# A Nanobody Against UPF0235 Protein EC580_02265: Substitutions at the Interface

The target is UPF0235 protein EC580_02265 from *Acidithiobacillus sulfuriphilus*; the sequence shown may be one domain of it. The binder is a nanobody. Both chains are numbered sequentially from their first residue as shown.

Target: MNMGCLESRGEDLLLHIHVQPGAKSSAVVGRHGNAVKIRLRARPVEGAANAALCAFLCDRLGLSRRQVELLRGDSARDKVIAIHAPGSAARALLQEWTQDSSPATETP

Starting nanobody: QVQLVESGGGLVQPGRSLRLSCAASGYTISSRLVAWYRQAPGKQRELVASITSSGKGAYADSVKGRFTISRDNGKNTVYLQMNSLKPEDTAVYYCNVGILAYWGQGTQVTVSS

Folding the sequences together gives this model.
């Protein structure tokens, strides 16, 4: 139950994401049900949110673009991303994003 | 008023060591993963190391065995000990709390003979 955001598939991880578009900057902002909530700064054109999401993940996790694949939710806010063969630092960060804890903005 | 301030960078010869510090204010980092990133001019930012709230470190292959991440929660600070530095380690180094959107100024590390 609690691992719904992040599923293991051998060396791959499946990450469930709820995208919140229209942000001033892209950030992980917590949990949304069984998904990691990510605010995205993306242009209001078709496909831009998906490209921005993949780029954000590559940047934050230190991954190449071929390691990040959109599996589901091409036109939906709820998406599933396959993360291929992430290293140990990236895995630790992904697990941090899935923690059921207070958001980072809780202190002044 | 959350601030993450990186320090300890400098110009060093190959093979030497540096210790970077990441001091947090306005936010208690003891319950959070903290990560070090680096960005060389014209390159994408890369994830270098992370340390969990329990003190477990993880590293990119390019730095494994040479860099050590540690934390002192009493000082609200995370460190990156960088040994056996190489020219390819030249970059601006940033720390980031794993769920925050904040990126500070970073600290420059230059490894040159």

No laboratory measurement informs this account: structures and binding effects alike are computational predictions.

The target surface considered here combines two helical stretches, D59 to L61 and S88 to W97, with the strand A27 to G30 and nearby loops. It is chemically mixed. A89, A92, L93, W97 and V28 offer nonpolar surface, while D59, R60 and E96 carry charge.

In the starting model, the nanobody's L33 packed against target A92, L93 and E96, and its backbone hydrogen-bonded to E96. Framework residue R45 formed a salt bridge with target D59, and Y37 packed on R60 and hydrogen-bonded to its backbone. L47 and A58 lay against the alanine-rich helix, and I99 met W97 and P103. Below, each variant is compared with its parent, the best design at that point.

## Y to E at position 27, G to Y at position 98

Nanobody Y27, in CDR1, packed on target A104. G98, in CDR3, used its backbone to hydrogen-bond with R60 and W97. This double variant is predicted to destabilize the complex severely, so the starting design remained the parent. Neither new side chain could be placed with confidence. One plausible reason is size: tyrosine is far bulkier than the glycine it replaced.

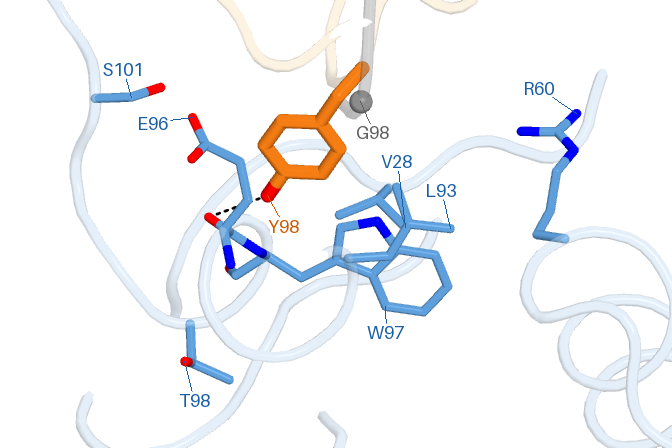
Position 98 with G replaced by Y, near target R60, L93, E96 and W97; the old side chain is gray, the new one orange and the target's residues blue. These views use one predicted model apiece and draw its polar contacts as dashes; the text goes by what most predictions agree on, which may be fewer bonds.

## S to K at position 53, A to E at position 101

S53, in CDR2, had no lasting contact with the target, and A101, in CDR3, only grazed A27. The predicted effect of the pair is positive, and the variant became the new parent. K53 still made no lasting contact, whereas E101 packed on A27 and formed a salt bridge with R60. That pairing of opposite charges probably helped, although the two substitutions were not separated. The gain came despite the loss of hydrogen bonds to R60 from N96 and the G98 backbone, and with R45 now close to the like-charged R60.

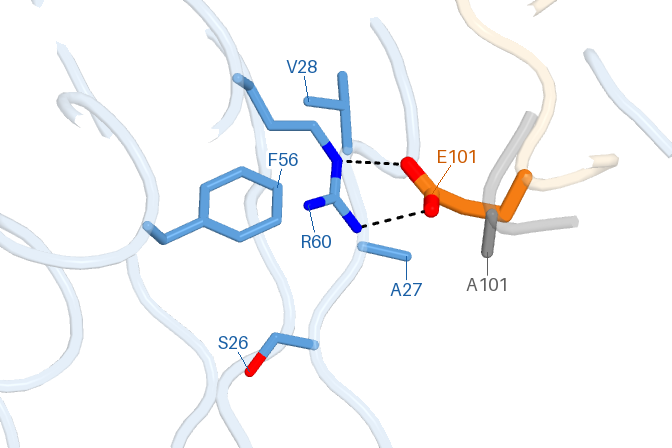
Position 101 with A replaced by E, near target A27 and R60.

## S to Q at position 50, I to V at position 99

In the parent, S50 made only marginal contact with A89 and A92, and I99 packed on V28. The variant scores far below the parent in predicted binding and was not carried forward. Q50 packed on A89 and its side chain hydrogen-bonded to that residue's backbone, while V99 packed on W97 and P103 instead of V28. Elsewhere, L33 lost its backbone hydrogen bond to E96, and L47 lost its packing on L61 and A89. The new polar contact apparently did not repay those losses.

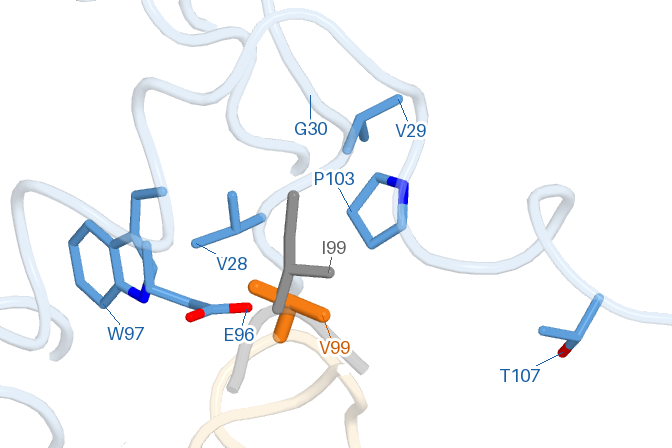
Position 99 with I replaced by V, near target V28, W97 and P103.

## K to S at position 53, I to N at position 99

K53 made no steady contact, and I99 again packed on V28. Together these substitutions are predicted to weaken binding greatly, and the parent stayed in place. S53 was equally detached from the target. N99 made only fleeting contact with V28 and A104, and the L33 backbone bond to E96 disappeared. Asparagine's polar side chain is likely a poor substitute for isoleucine against a nonpolar neighbor.

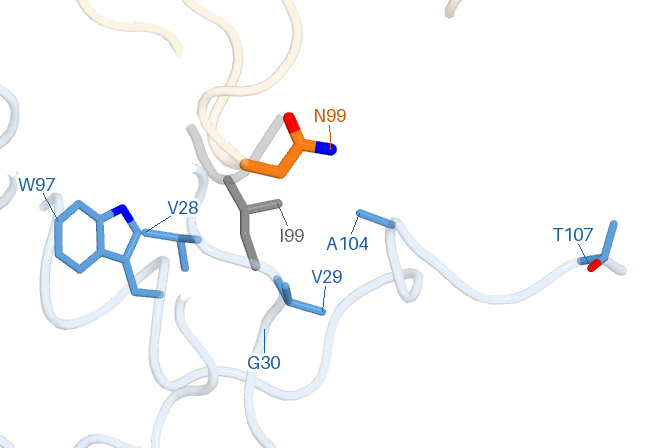
Position 99 with I replaced by N, near target V28, W97 and A104.

## S to Q at position 50, Y to F at position 59

S50 lay at the margin of A89 and A92, while the backbone of Y59, also in CDR2, hydrogen-bonded to target S88. The predicted effect is strongly negative, leaving the parent unchanged. Q50 again packed on A89 and bonded to its backbone, but F59 had no lasting contact. L47 gained packing on G62 and lost it on A89; A58 came away from S88, and the L33 backbone bond to E96 was lost. Because the lost bond at position 59 came from the backbone, the missing tyrosine hydroxyl does not directly explain it.

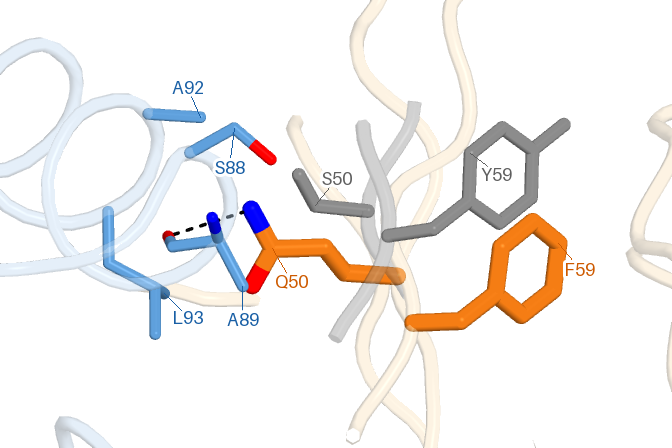
Positions 50 and 59 with S replaced by Q and Y by F, near target S88, A89 and A92.

## A to N at position 58, E to L at position 101

A58 packed on S88 and A89; E101 packed on A27 and held its salt bridge with R60. This variant is predicted to destabilize the complex by a wide margin, and the parent was retained. N58 kept both of its neighbors. L101 packed on S26 and A27, but an uncharged side chain cannot form a salt bridge with R60, which may account for part of the loss.

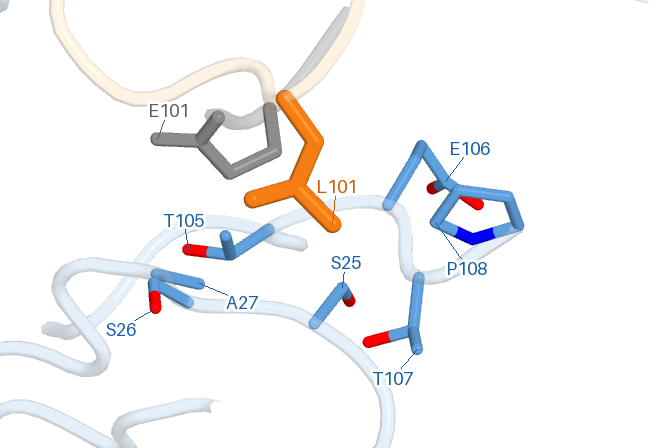
Position 101 with E replaced by L, near target S26 and A27.

## L to R at position 33, E to L at position 101

L33 packed on A92, L93 and E96 and bonded to E96 through its backbone, while E101 kept its contacts with A27 and R60. With both replaced, predicted binding falls far below that of the parent, which was kept. The placement of both new side chains was uncertain, so no new contacts can be read from the model. Arginine's charge may sit poorly where leucine had met A92 and L93.

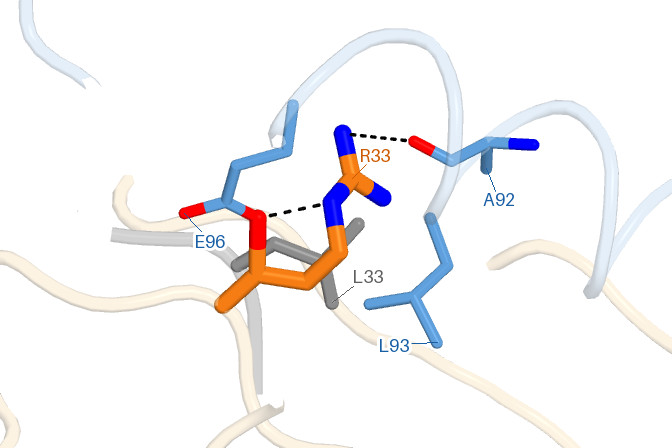
Position 33 with L replaced by R, near target A92, L93 and E96.

## K to Y at position 53, L to D at position 100

Neither K53 nor L100, a CDR3 residue, had a steady target contact. Even so, the pair is predicted to weaken binding severely, and the parent stood. Neither replacement was placed reliably. The contacts offer no explanation, a reminder that a residue without a visible partner is not necessarily free to change.

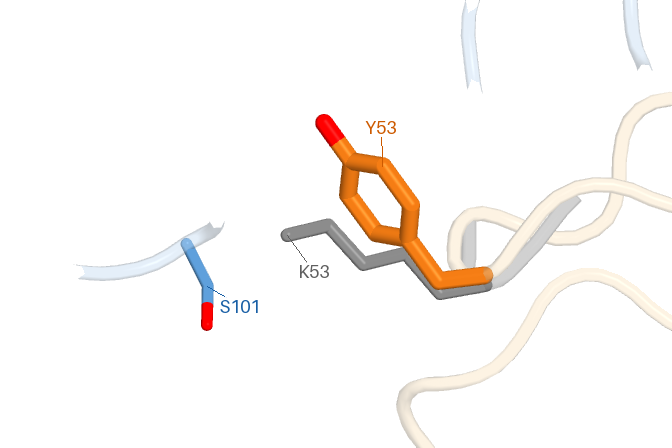
Position 53 with K replaced by Y, the variant laid onto the earlier design's pose, near target S101.

## S to V at position 50, S to G at position 54

S50 still touched A89 and A92 only marginally, and S54, in the same loop, had no steady contact. This variant scores above the parent in predicted binding and replaced it. V50 packed on A89, G54 remained without a partner, and I99 added packing on W97. A nonpolar side chain suits the alanine surface better than serine does, a likely contributor, though the glycine's share is unknown.

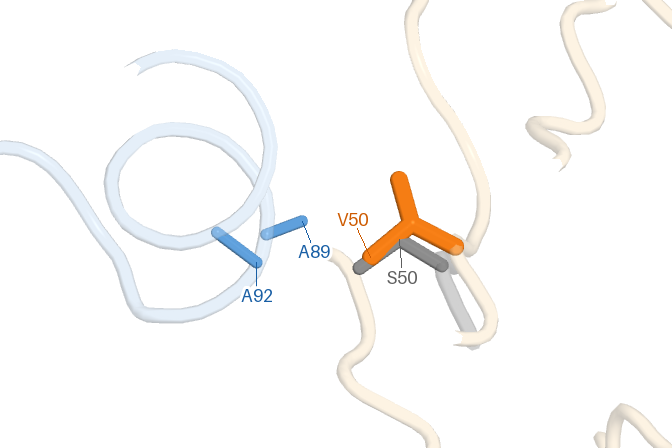
Position 50 with S replaced by V, near target A89 and A92.

## T to D at position 28, G to P at position 98

T28, in CDR1, had no steady contact, and G98 now only skimmed L93 and W97. The variant is predicted to be about level with the parent, which was retained. D28 found no partner. P98 packed on L93, as did L47 and V50, but I99 lost its packing on V28. These gains and losses may roughly cancel.

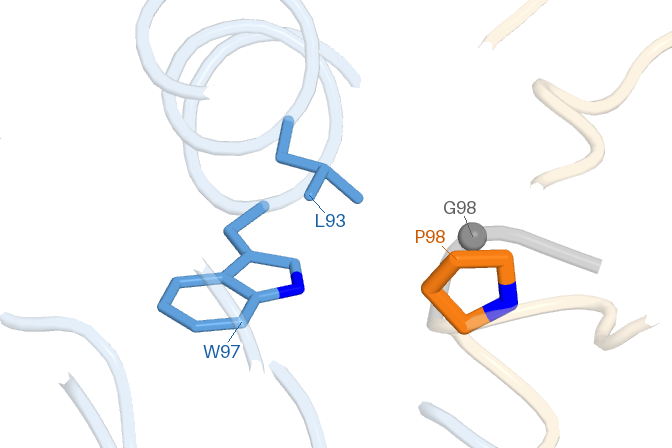
Position 98 with G replaced by P, near target L93 and W97.

## S to R at position 30, V to S at position 50

S30, in CDR1, was without a steady contact, while V50 packed on A89. The pair is predicted to weaken binding, and the parent was not displaced. R30 gained no lasting contact. S50 fell back to marginal contact with A89 and A92, consistent with the value of a nonpolar group here.

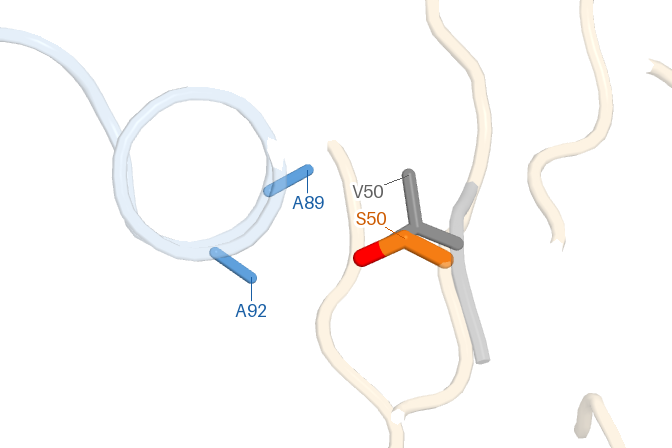
Position 50 with V replaced by S, near target A89 and A92.

## V to S at position 50, E to D at position 101

V50 packed on A89, and E101 combined packing on A27 with its salt bridge to R60. The predicted effect is negative, so the parent continued. S50 again made little contact. D101 kept the salt bridge and added a hydrogen bond to S25, but lost the packing on A27. Aspartate's shorter side chain may explain that last change; the two substitutions' effects cannot be divided.

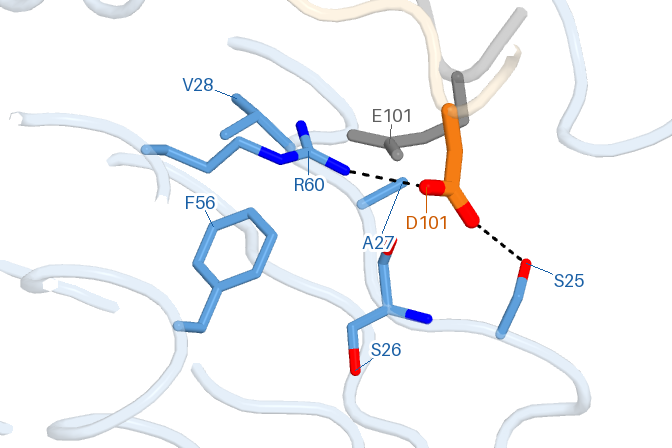
Position 101 with E replaced by D, near target S25, A27 and R60.

## R to S at position 32, A to V at position 58

R32, in CDR1, formed a salt bridge with target E96, and A58 packed on S88 and A89. This variant is predicted to destabilize the complex strongly, and it was set aside. V58 held the same neighbors, and L47 gained packing on L93. S32, however, scarcely met E96. Serine carries no charge to pair with that glutamate, a probable part of the penalty.

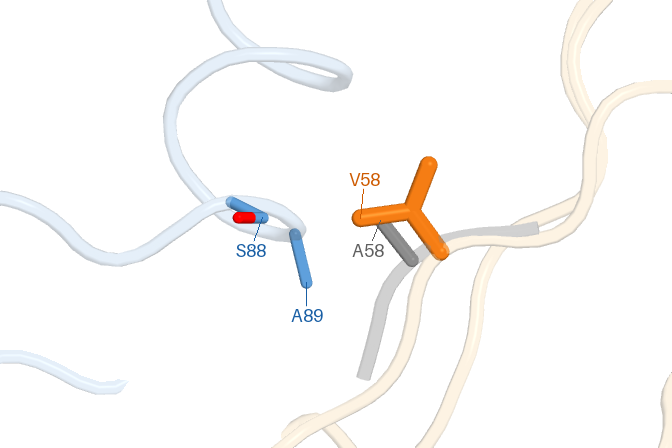
Position 58 with A replaced by V, near target S88 and A89.

## R to K at position 32, E to R at position 101

Here R32 was paired with E96, and E101 with R60. Replacing both gives a predicted score far below the parent, which remained. The whole pose shifted. K32 kept a positive charge but no steady contact, and R101 lay near the like-charged target R39. Q44's side chain gained a hydrogen bond to the backbone of L63, and L47 and V50 gained packing on L93. L33 lost its packing on A92 and its backbone bond to E96, and I99 lost W97. Reversing the charge at position 101 probably contributed.

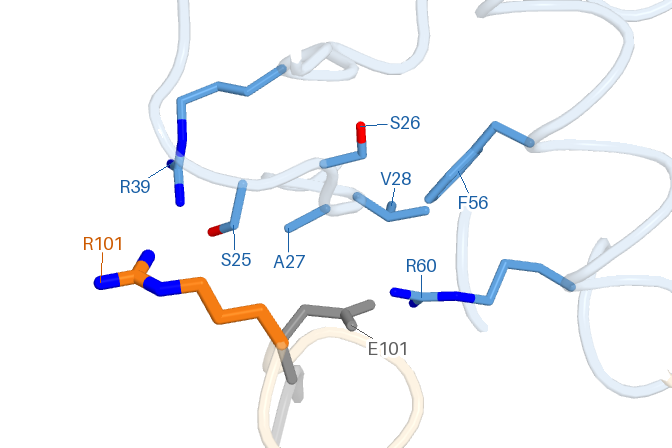
Position 101 with E replaced by R, near target A27, R39 and R60.

## G to A at position 57, L to P at position 100

Neither G57, in CDR2, nor L100 touched the target steadily. The substitutions are together predicted to strengthen binding, and the variant became the parent. A57 and P100 also lacked steady contacts. Elsewhere, L47 gained packing on G62 and L93, and V50 on L93. The benefit may be indirect, but the contacts do not show how either substitution produced it.

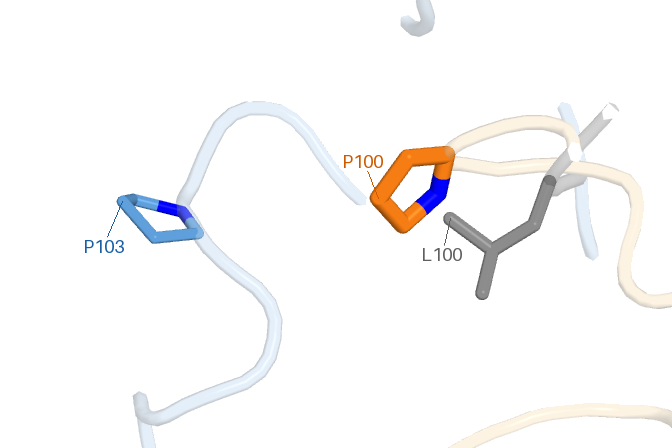
Position 100 with L replaced by P, near target P103.

## I to P at position 99, E to A at position 101

I99 packed on V28 and W97, and E101 on A27 while bridging to R60. The variant is predicted to bind less well than the parent, which was kept. P99 touched more of the target: V28, V29, G30, E96 and W97. A101 merely brushed V28, and R45 lost its salt bridge with target D59, as L47 lost G62. The extra packing seemingly could not offset the lost charge pairs.

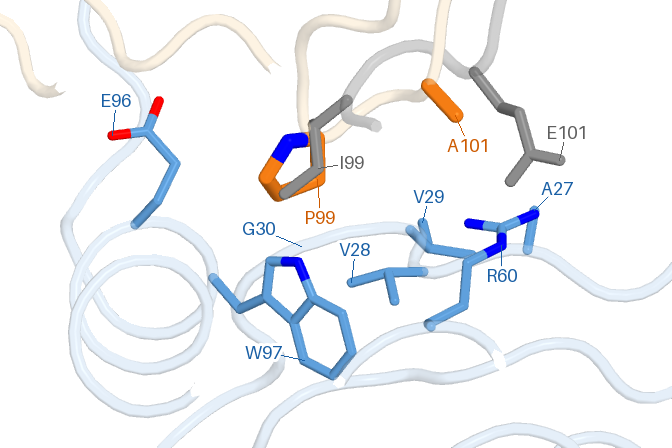
Positions 99 and 101 with I replaced by P and E by A, near target V28, R60 and W97.

## L to R at position 33, E to N at position 101

L33 packed on A92, L93 and E96 with its backbone bond to E96 intact, and E101 had its usual two partners. The predicted effect is a large loss, and the parent held. R33 formed a salt bridge with E96, but R32 lost its own; N101 kept only the packing on A27. The Y59 backbone gained a bond to S88, while L47 lost G62. One charge pair thus appeared as two others vanished, a likely poor exchange.

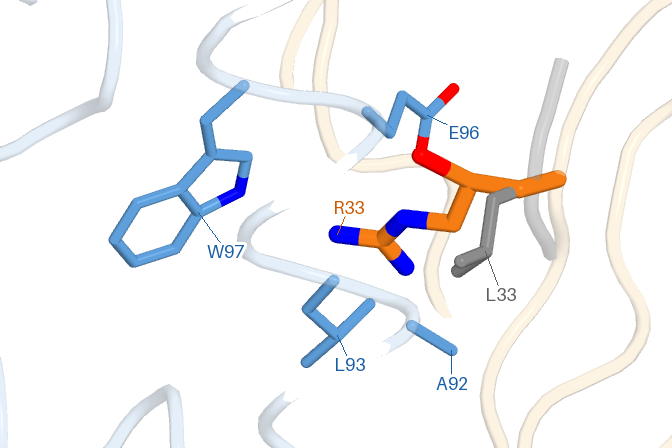
Position 33 with L replaced by R, near target A92, L93 and E96.

## Y to D at position 59, G to E at position 98

The nanobody's Y59 lightly touched S88 and A89, and G98 lightly touched V28. This pair is predicted to weaken binding, and the parent was unchanged. D59 of the nanobody kept the same slight contacts. E98 formed a salt bridge with R60, packed on L93 and W97, and hydrogen-bonded to W97; R32 also packed on E96. In return, the L33 backbone bond to E96, L47's packing on G62 and E101's packing on A27 were lost. Those losses may outweigh the new charge pair.

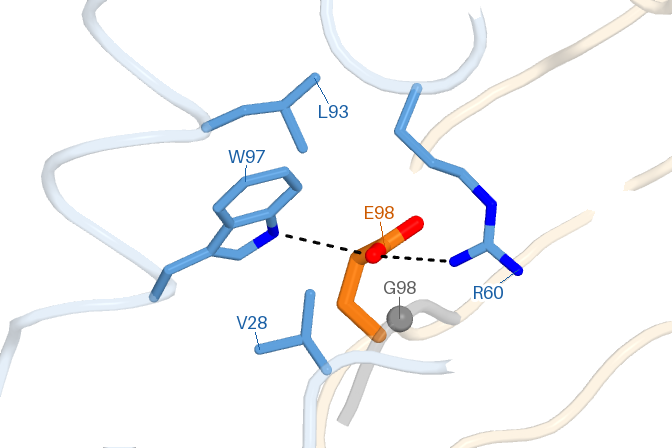
Position 98 with G replaced by E, near target R60, L93 and W97.

## V to M at position 50, I to E at position 99

V50 packed on A89 and L93, and I99 on V28 and W97. Predicted binding drops far below the parent, which was retained. M50 packed on A92 instead, and E99 only grazed V28, V29 and G30. R32 lost its salt bridge with E96, and L33 lost both A92 and its backbone bond to E96. A charged glutamate is probably unsuited to the nonpolar surroundings that isoleucine had occupied.

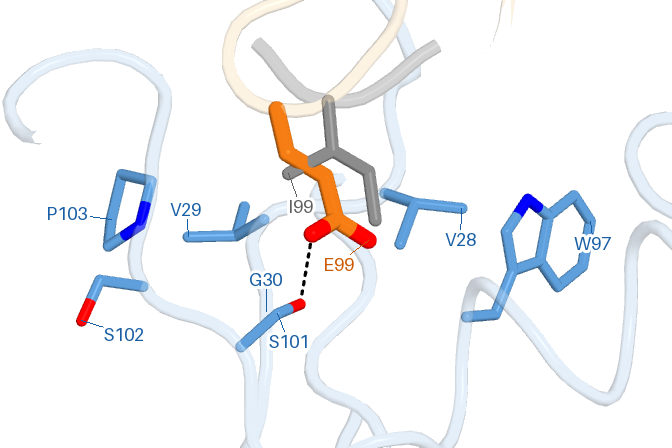
Position 99 with I replaced by E, near target V28, G30 and W97.

## The best design

The best design is the variant that introduced A57 and P100, which also carries V50, K53, G54 and E101. It is predicted to bind far better than the starting nanobody, with a confidently modelled interface.

Final nanobody: QVQLVESGGGLVQPGRSLRLSCAASGYTISSRLVAWYRQAPGKQRELVAVITKGGKAAYADSVKGRFTISRDNGKNTVYLQMNSLKPEDTAVYYCNVGIPEYWGQGTQVTVSS

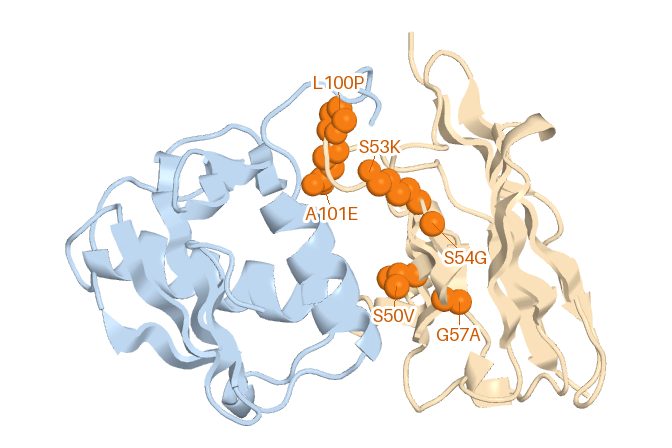
The whole final complex, with the target pale blue, the nanobody pale orange and the side chains that differ from the start shown as orange spheres.

## What this target wants from a binder

The predictions favor nonpolar side chains against the helix from S88 to W97. Leucine at position 33 is the model's central contact, and arginine there accompanied large losses twice, each time alongside a change at E101. At position 50, valine is favored; serine, glutamine and methionine all appeared in weaker variants. Isoleucine at position 99 suits V28 and W97, and valine, asparagine, proline and glutamate there all came with losses.

Charge matters where it has a partner. Arginine at position 32 faces target E96, and both serine and lysine fared poorly there. Glutamate at position 101 faces target R60 and also packs on A27. Leucine, aspartate, arginine, alanine and asparagine all accompanied losses, but always with a second substitution. Framework residues Y37, R45 and L47 add contacts around D59 to G62 and were never varied, so their individual worth is untested.

Position 98 calls for caution: proline was roughly neutral in its pair, while tyrosine and glutamate appeared in weaker ones. At position 58, asparagine and valine kept alanine's contacts yet belonged to losing pairs, so their own effects remain unclear. Positions 53, 54, 57 and 100 lack steady contacts in the final model, and the reason for any benefit there is unresolved.

Overall, the predictions favor keeping the nonpolar core nonpolar, matching E96 and R60 with opposite charges, and not judging a substitution by its new contacts alone. Several variants gained a bond or more packing and were still predicted to bind less well, often as contacts elsewhere were lost.